An arginine projects from a helix of the target, a bacterial orphan protein, beside a tyrosine and a stretch of nonpolar side chains. A nanobody directed at this site was edited in successive candidates, each built on and compared with the best design so far, here called the template. All structures and binding outcomes came from prediction, and none was measured.

Target sequence: MQIKLPLAEEKKLTVLSRIEPGCLGPEGIKHVAAFCEFAQKQLSSLDSDFVHWQLSPRHDKNQAEMQYQLSNKTLSYQQAERYLALFDQSLDTFESHLHEQLAQLIDQYLGQ

Starting nanobody sequence: QVQLVESGGGLVQAGGSLRLSCAASRSIPNILFMGWYRQAPGKQRELVADITINGLTKYADSVKGRFTIARDNAKNTAYLQMNSLKPEDTAVYYCNAAIIGDDEAELWGQGTQVTVSS

A model of the two together, with the target as the first chain:
Amino acid sequence: MQIKLPLAEEKKLTVLSRIEPGCLGPEGIKHVAAFCEFAQKQLSSLDSDFVHWQLSPRHDKNQAEMQYQLSNKTLSYQQAERYLALFDQSLDTFESHLHEQLAQLIDQYLGQ
Amino acid sequence: QVQLVESGGGLVQAGGSLRLSCAASRSIPNILFMGWYRQAPGKQRELVADITINGLTKYADSVKGRFTIARDNAKNTAYLQMNSLKPEDTAVYYCNAAIIGDDEAELWGQGTQVTVSS
């Protein structure tokens, strides 16, 4: 039996996007946590039929900026690509669209 | 090494039905994808149907409404119900599986022949 959209919350693809504090300017480390909370609220309707967004500061250079999870397990890049194809999306266009949205939100945060 | 074993292929008249099965040779946890691909002589291998661990499916346009993929996660088995078969469906059908995580290796079966006579 095919599963229809929207997916139940526990079945959604979790997309972690970690924000570099420097993206918010020289004082970014002071504001990045608040920005992530703001941005997560603004993005809550984006692809919400199948995506659960998690935005957080990138505290550590060893953390990936983008990470995809299903059932609390991390997907490889190829697995994320194959999963998004179920929704007629490519990973490249998915990430580009997110990054465009984030750039707009950063501009709003900075008063631009 | 784990292998996928296909069964259920054969010769069938147009308009008929077949049910393909694909099982892992031993228990494998966390198979993210199980899928069916097919290859006719002289043609490229194409996706027929794909199904995730959480039940999301994708079908080739040419088989939508006629084919249904299902999986039994406890048995690590996928099924392809093929109804209203056409001669154009004649191909070797391959099962594929991908295990969740950072492994890039996919598992493939050796294939099962499906032949649809007019």
């Amino acid at each position: 039996m095919q599963i229809k959209l929207p997916l139940a919350e526990e079945k959604k693809l979790t997309v972690l996007s970690r924000i570099e504090p420097g993206c918010l300017g020289p004082e970014g480390i002071k504001h990045v946590a608040a920005f992530c909370e703001f941005a997560q609220k603004q993005l809550s309707s984006l692809d919400s039929d199948f995506v659960h967004w998690q935005l957080s500061p990138r505290h550590d250079k060893n953390q990936a900026e983008m990470q995809y999870q299903l059932s609390n397990k991390t997907l490889s890049y190829q697995q994320a690509e194959r999963y998004l194809a179920l929704f007629d999306q490519s990973l490249d266009t998915f990430e580009s669209h997110l990054h465009e949205q984030l750039a707009q939100l950063i501009d709003q945060y900075l008063g631009q | 090494q784990v292998q996928l074993v296909e069964s259920g292929g054969g010769l069938v008249q147009a308009g008929g039905s077949l049910r393909l099965s694909c099982a892992a040779s031993r228990s494998i946890p966390n198979i993210l994808f199980m899928g069916w691909y097919r290859q006719a002589p002289g043609k490229q291998r194409e996706l027929v149907a794909d199904i995730t661990i959480n039940g999301l499916t994708k079908y080739a346009d040419s088989v939508k409404g006629r084919f249904t993929i299902a999986r039994d996660n406890a048995k690590n088995t996928a099924y392809l119900q093929m109804n209203s078969l056409k001669p154009e469906d004649t191909a070797v059908y391959y099962c594929n599986a991908a295990i969740i995580g950072d492994d890039e290796a996919e598992l493939w079966g050796q294939g099962t022949q499906v032949t649809v006579s007019s």

Numbering runs sequentially along each chain, without an antibody scheme, and all edits were made in the binder.

The first candidate changed leucine 56 to phenylalanine and glycine 101 to serine. Leu56 had rested against the target's Ile3, Leu7, Tyr83, Leu86 and Phe87, and the Gly101 backbone had hydrogen-bonded to its Gln79. Modeling suggested that the binder lost affinity. No reliable arrangement of the complex emerged, leaving the cause unresolved.

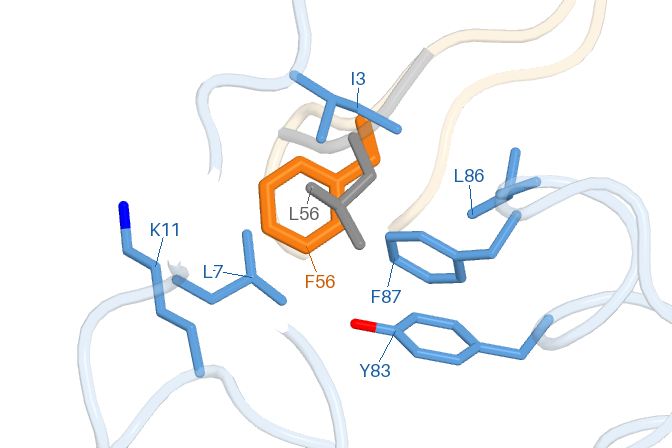
Leucine 56 to phenylalanine near the target's Ile3, Leu7 and Phe87, with the old side chain gray, the new one orange and target residues blue. The close-ups each come from a single predicted structure, whose polar contacts are dashed; the text goes by what most predictions agree on, which may be fewer bonds.

Next came leucine 32 to isoleucine, phenylalanine 33 to leucine and isoleucine 53 to methionine. Leu32 had contacted the target's Leu75 and Gln79, and Phe33 its Gln79, Arg82 and Tyr83, while Ile53 had grazed Leu70. The binder was predicted to bind much more loosely. It could not be placed with confidence, so no edit could be singled out.

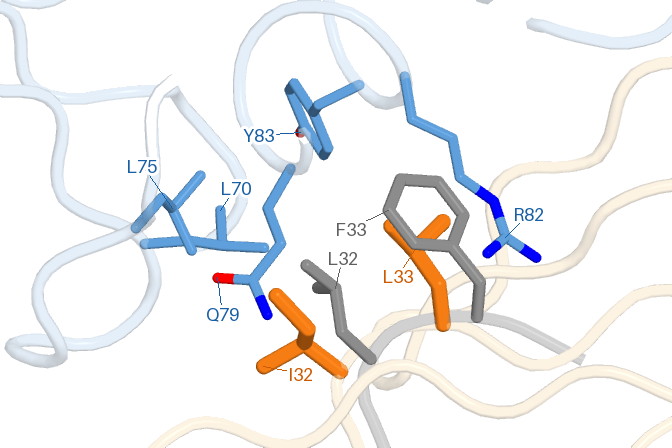
Leucine 32 to isoleucine and phenylalanine 33 to leucine, with the target's Leu75, Gln79 and Tyr83.

Glycine 35 to tyrosine was paired with asparagine 54 to aspartate. Gly35 had just reached the target's Arg82, and Asn54 had hydrogen-bonded to its Tyr83 and Lys11 backbone. Computed binding was far weaker than the template's. The pose was uncertain, but added bulk or the loss of a hydrogen-bond donor could have been responsible.

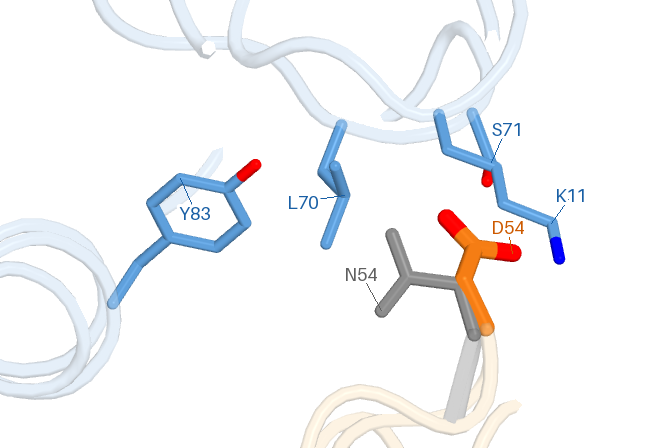
Asparagine 54 to aspartate, with the target's Lys11 and Tyr83.

Threonine 52 to phenylalanine altered a residue lying against the target's Tyr83. The target was expected to find this a tighter partner, and it became the template. Phe52 contacted Arg82 and Leu86 as well as Tyr83. The ring probably covered surface beyond threonine's reach, outweighing some packing lost by the binder's Phe33 and Leu56.

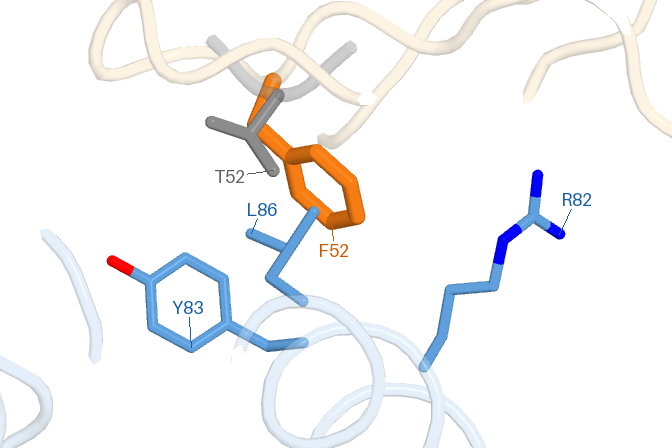
Threonine 52 to phenylalanine, with the target's Arg82, Tyr83 and Leu86.

Another candidate combined asparagine 96 to aspartate with aspartate 103 to glutamate. Asn96 had hydrogen-bonded to the target's Arg82, and Asp103 had brushed its Ser76. In the model, affinity fell. Asp96 formed a salt bridge with Arg82, and Glu103 made no lasting contact. The bridge may not have repaid the cost of removing water from another charge.

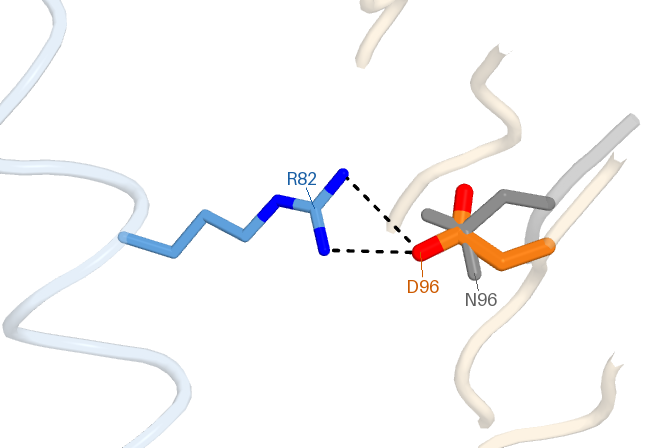
Asparagine 96 to aspartate, with the target's Arg82.

Phenylalanine 52 to tryptophan accompanied lysine 58 to tyrosine. Phe52 had lain against the target's Arg82, Tyr83 and Leu86, while Lys58 had touched Leu86 and hydrogen-bonded to the Ala85 backbone. The binder was predicted to bind more tightly, and both edits were kept. Trp52 additionally reached Leu70, and Tyr58 stayed against Leu86. Broader aromatic coverage plausibly helped, although the edits were not separated.

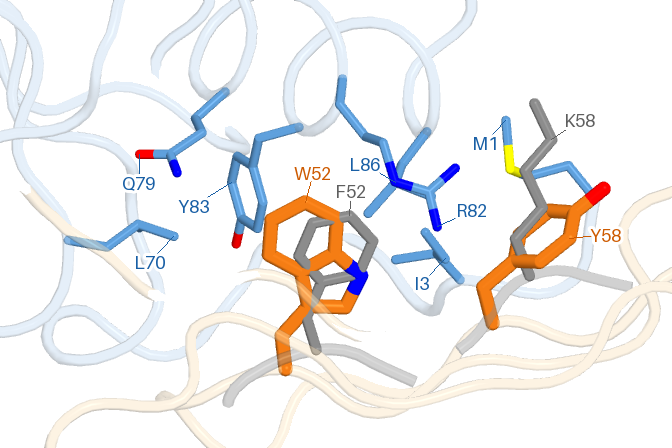
Phenylalanine 52 to tryptophan and lysine 58 to tyrosine, with the target's Leu70, Tyr83 and Leu86.

Asparagine 30 to glutamine, threonine 57 to methionine and isoleucine 100 to asparagine were tested together. Asn30 had hydrogen-bonded to the target's Lys73, Thr57 had grazed its Ile3, and Ile100 had contacted Lys73 and Leu75. Modeled binding was stronger, making this the template. Gln30 bonded to Lys73 through its backbone, Met57 brushed Leu86, and Asn100 took over a backbone bond to Gln79 from the binder's Ile99. The loops may have settled more favorably, but no single edit could be credited.

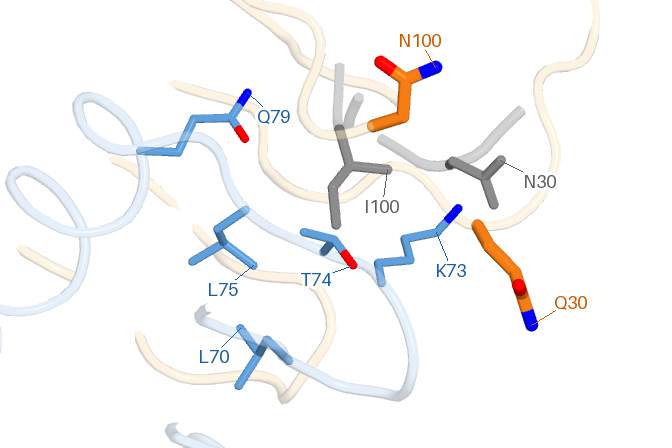
Isoleucine 100 to asparagine and asparagine 30 to glutamine, with the target's Lys73, Leu75 and Gln79.

Asparagine 54 to serine was joined by tyrosine 59 to isoleucine. Asn54 had touched the target's Leu70 and bonded to its Tyr83 and Lys11 backbone, whereas Tyr59 had only skimmed Met1. The target was predicted to find this a much looser partner. Ile59 had no stable contact, and Ser54 kept the Tyr83 bond but lost Lys11, probably being too short to span both.

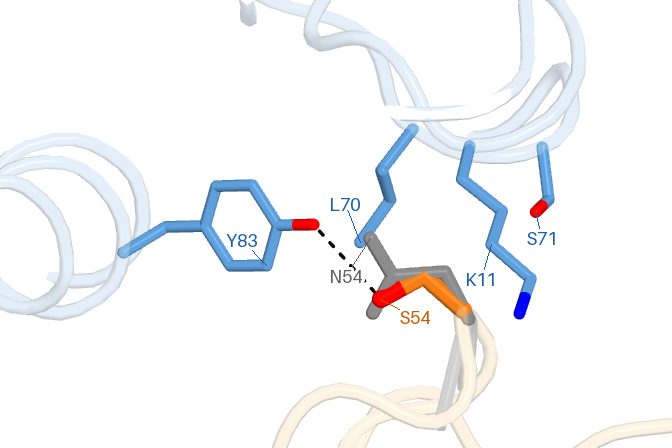
Asparagine 54 to serine, with the target's Lys11, Leu70 and Tyr83.

Leucine 32 to isoleucine was then combined with asparagine 100 to aspartate and glutamate 106 to aspartate. Leu32 had contacted the target's Leu70, Lys73 and Leu75, and the other two had hydrogen-bonded to its Gln79. Modeling indicated a loss of affinity. Ile32 no longer reached Leu70 and neither aspartate bonded to Gln79, any of which might have contributed.

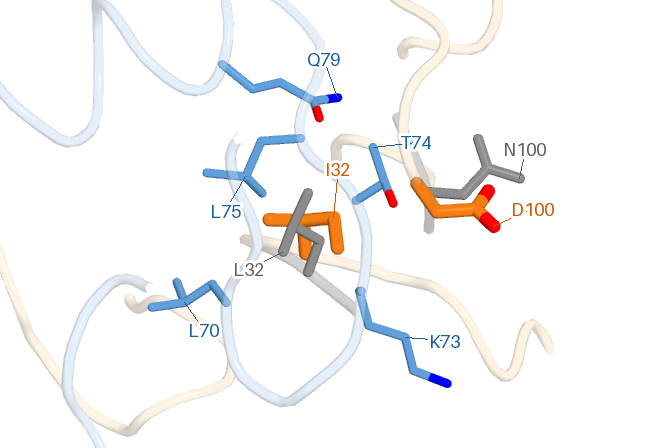
Leucine 32 to isoleucine and asparagine 100 to aspartate, with the target's Leu70, Leu75 and Gln79.

Glutamine 30 to asparagine and asparagine 54 to phenylalanine altered residues bonded, respectively, to the target's Lys73 and to its Lys11 and Tyr83. Predicted binding became much looser. Asn30 lost steady contact, and Phe54 lay against Lys11 and Leu70 without either hydrogen bond, suggesting that packing could not replace them.

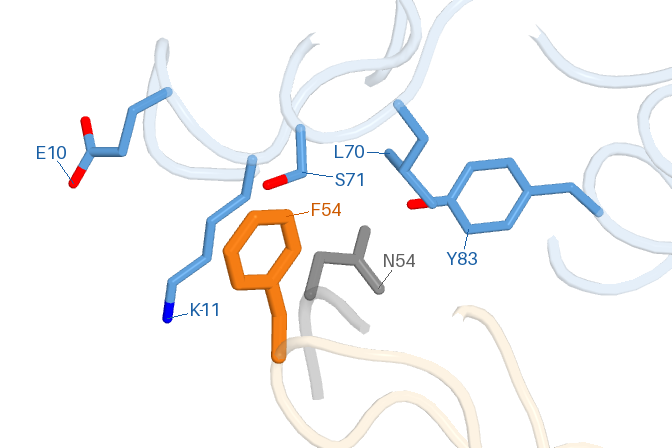
Asparagine 54 to phenylalanine, with the target's Lys11, Leu70 and Tyr83.

Glutamine 30 to glutamate changed a residue whose backbone bonded to the target's Lys73. The variant was computed to bind about as strongly as the template, which was retained. Glu30 kept that bond and formed no salt bridge, so the added charge apparently contributed little.

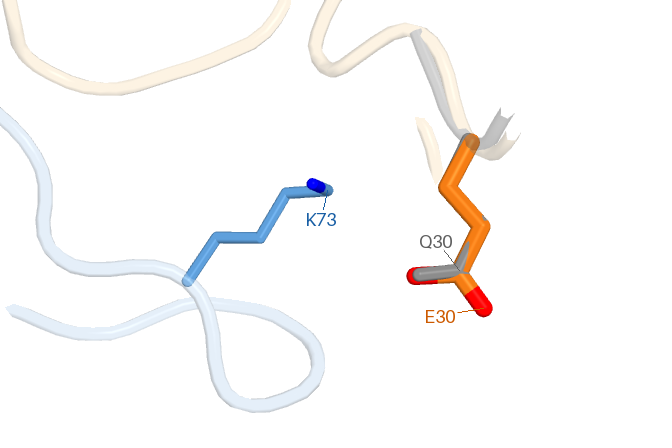
Glutamine 30 to glutamate, with the target's Lys73.

Asparagine 54 to valine was made alongside methionine 57 to threonine. Asn54 had bridged the target's Lys11 and Tyr83, and Met57 had lightly touched its Leu86. The target was expected to find this a far looser partner. Thr57 remained peripheral, while Val54 contacted Lys11 and Leu70 without hydrogen bonds, again implicating the missing amide.

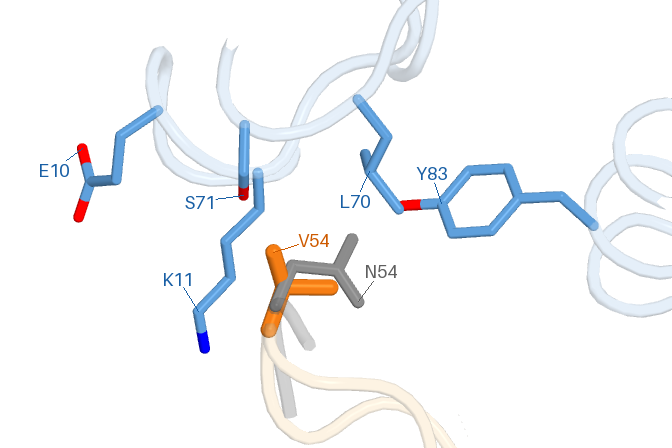
Asparagine 54 to valine, with the target's Lys11, Leu70 and Tyr83.

Phenylalanine 33 to isoleucine came with leucine 56 to methionine. Phe33 had contacted the target's Gln79 and Arg82, and Leu56 its nonpolar patch around Ile3 and Phe87. Modeling suggested a gain in affinity, and the pair entered the template. Ile33 kept only Gln79, and Met56 exchanged Leu7 for Gln2. The binder's Trp52 gained Leu75 and Gln79, and its Met57 backbone bonded to Gln2. A smaller neighbor may have given the tryptophan room, and flexible methionine may have fitted the patch better.

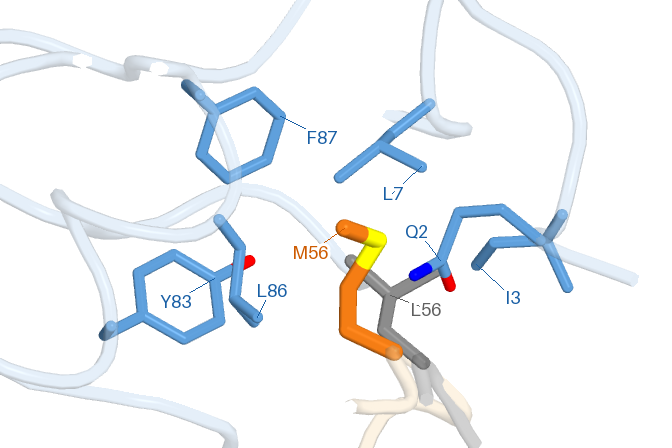
Leucine 56 to methionine, with the target's Gln2, Ile3, Leu7 and Phe87.

Isoleucine 53 to tyrosine replaced a side chain nestled against the target's Leu70, Ser71 and Lys73. The binder was predicted to bind far more loosely. Tyr53 found no stable contact, and the binder's Gln30 and Leu32 also lost Lys73. The ring was probably too bulky for this loop.

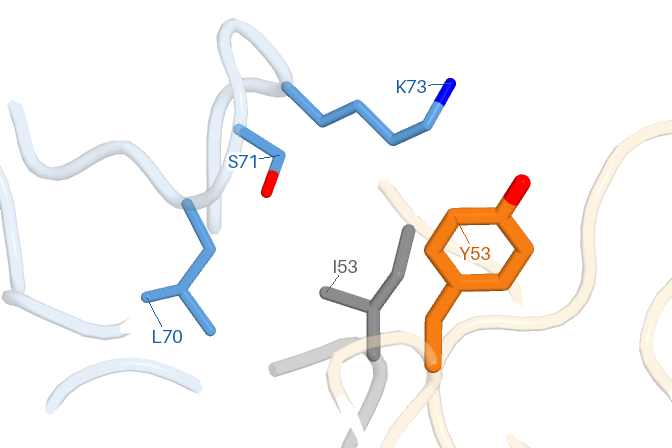
Isoleucine 53 to tyrosine, with the target's Leu70, Ser71 and Lys73.

Glutamine 30 to tyrosine was coupled with glycine 101 to alanine. The original backbones had bonded to the target's Lys73 and Thr74, respectively. Computed binding was weaker than the template's. Tyr30 preserved its bond, whereas Ala101 traded the Thr74 bond for packing against Leu75 and Ser76. The added methyl may have shifted a closely approaching backbone.

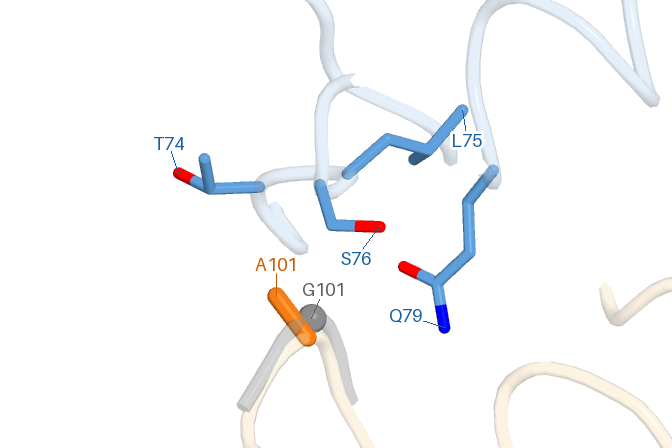
Glycine 101 to alanine, with the target's Thr74, Leu75 and Ser76.

Tyrosine 58 to arginine changed a residue resting on the target's Leu86. The target was expected to find this a looser partner. Arg58 still touched Leu86 but brought its charge near the target's Arg82, making repulsion a likely cause. The binder's Met56 and Met57 also lost Gln2.

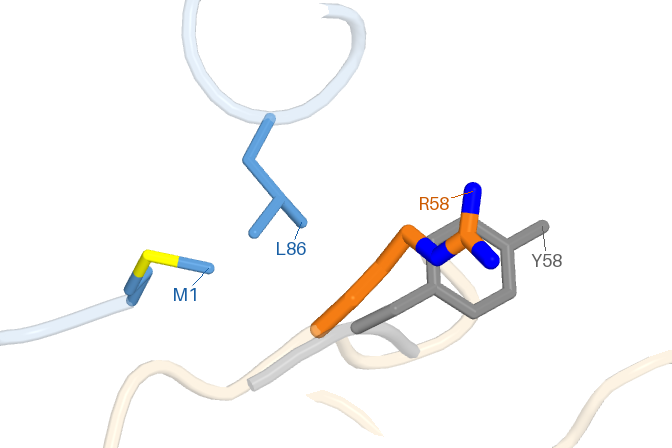
Tyrosine 58 to arginine, with the target's Met1 and Leu86.

Isoleucine 53 to valine was tried with glycine 101 to alanine. Ile53 had contacted the target's Leu70, Ser71 and Lys73, and Gly101 had bonded to its Thr74 backbone. Modeled affinity declined. Val53 fell short of Lys73 and Ala101 again lost Thr74, so either could have been responsible.

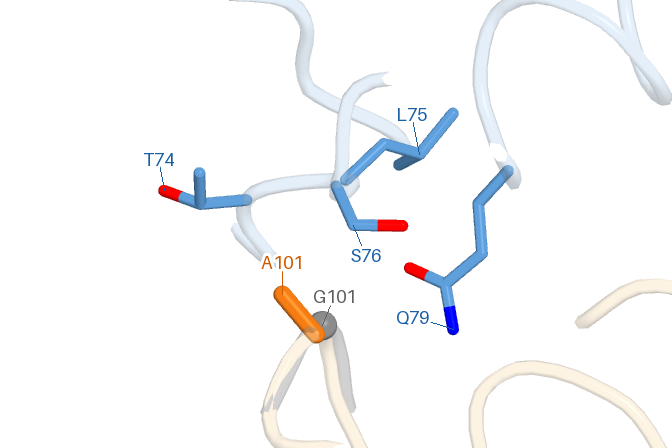
Glycine 101 to alanine, with the target's Thr74, Leu75 and Gln79.

The best design was therefore the template carrying the new residues Gln30, Ile33, Trp52, Met56, Met57, Tyr58 and Asn100. Its interface was modeled with confidence, and it was predicted to bind far more strongly than the starting nanobody.

Final nanobody sequence: QVQLVESGGGLVQAGGSLRLSCAASRSIPQILIMGWYRQAPGKQRELVADIWINGMMYYADSVKGRFTIARDNAKNTAYLQMNSLKPEDTAVYYCNAAINGDDEAELWGQGTQVTVSS

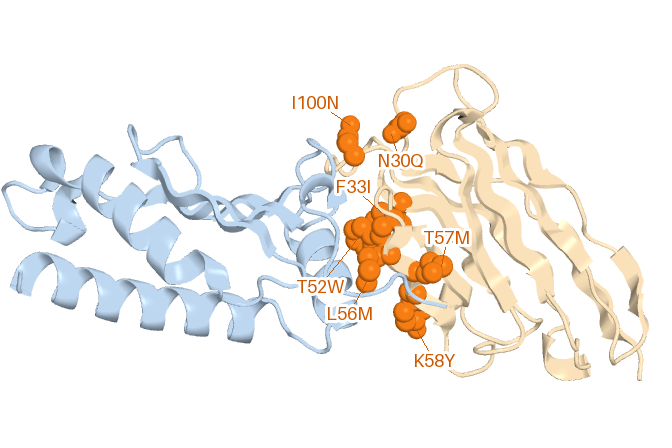
The final complex, with the target pale blue, the binder pale orange and side chains that differ from the start as orange spheres.

Overall, the predictions favored an interface centered on the binder's CDR2 loop. They favored a large aromatic at 52 over the target's Arg82 and Tyr83, isoleucine at 53 against Leu70 to Lys73, and asparagine at 54 bridging Tyr83 and the Lys11 backbone. The best design also set a flexible nonpolar chain at 56 against Ile3 and Phe87, tyrosine at 58 on Leu86, and Asp50 in a salt bridge with Arg82. Beyond CDR2, the binder's Leu32 and Ile33 supplied packing, and its backbone at 30 and 99 to 101 bonded to the target's Lys73, Thr74 and Gln79. The predictions argued against tyrosine at 53 and arginine at 58. They also disfavored replacing Asn54 or Gly101, although neither was ever edited alone.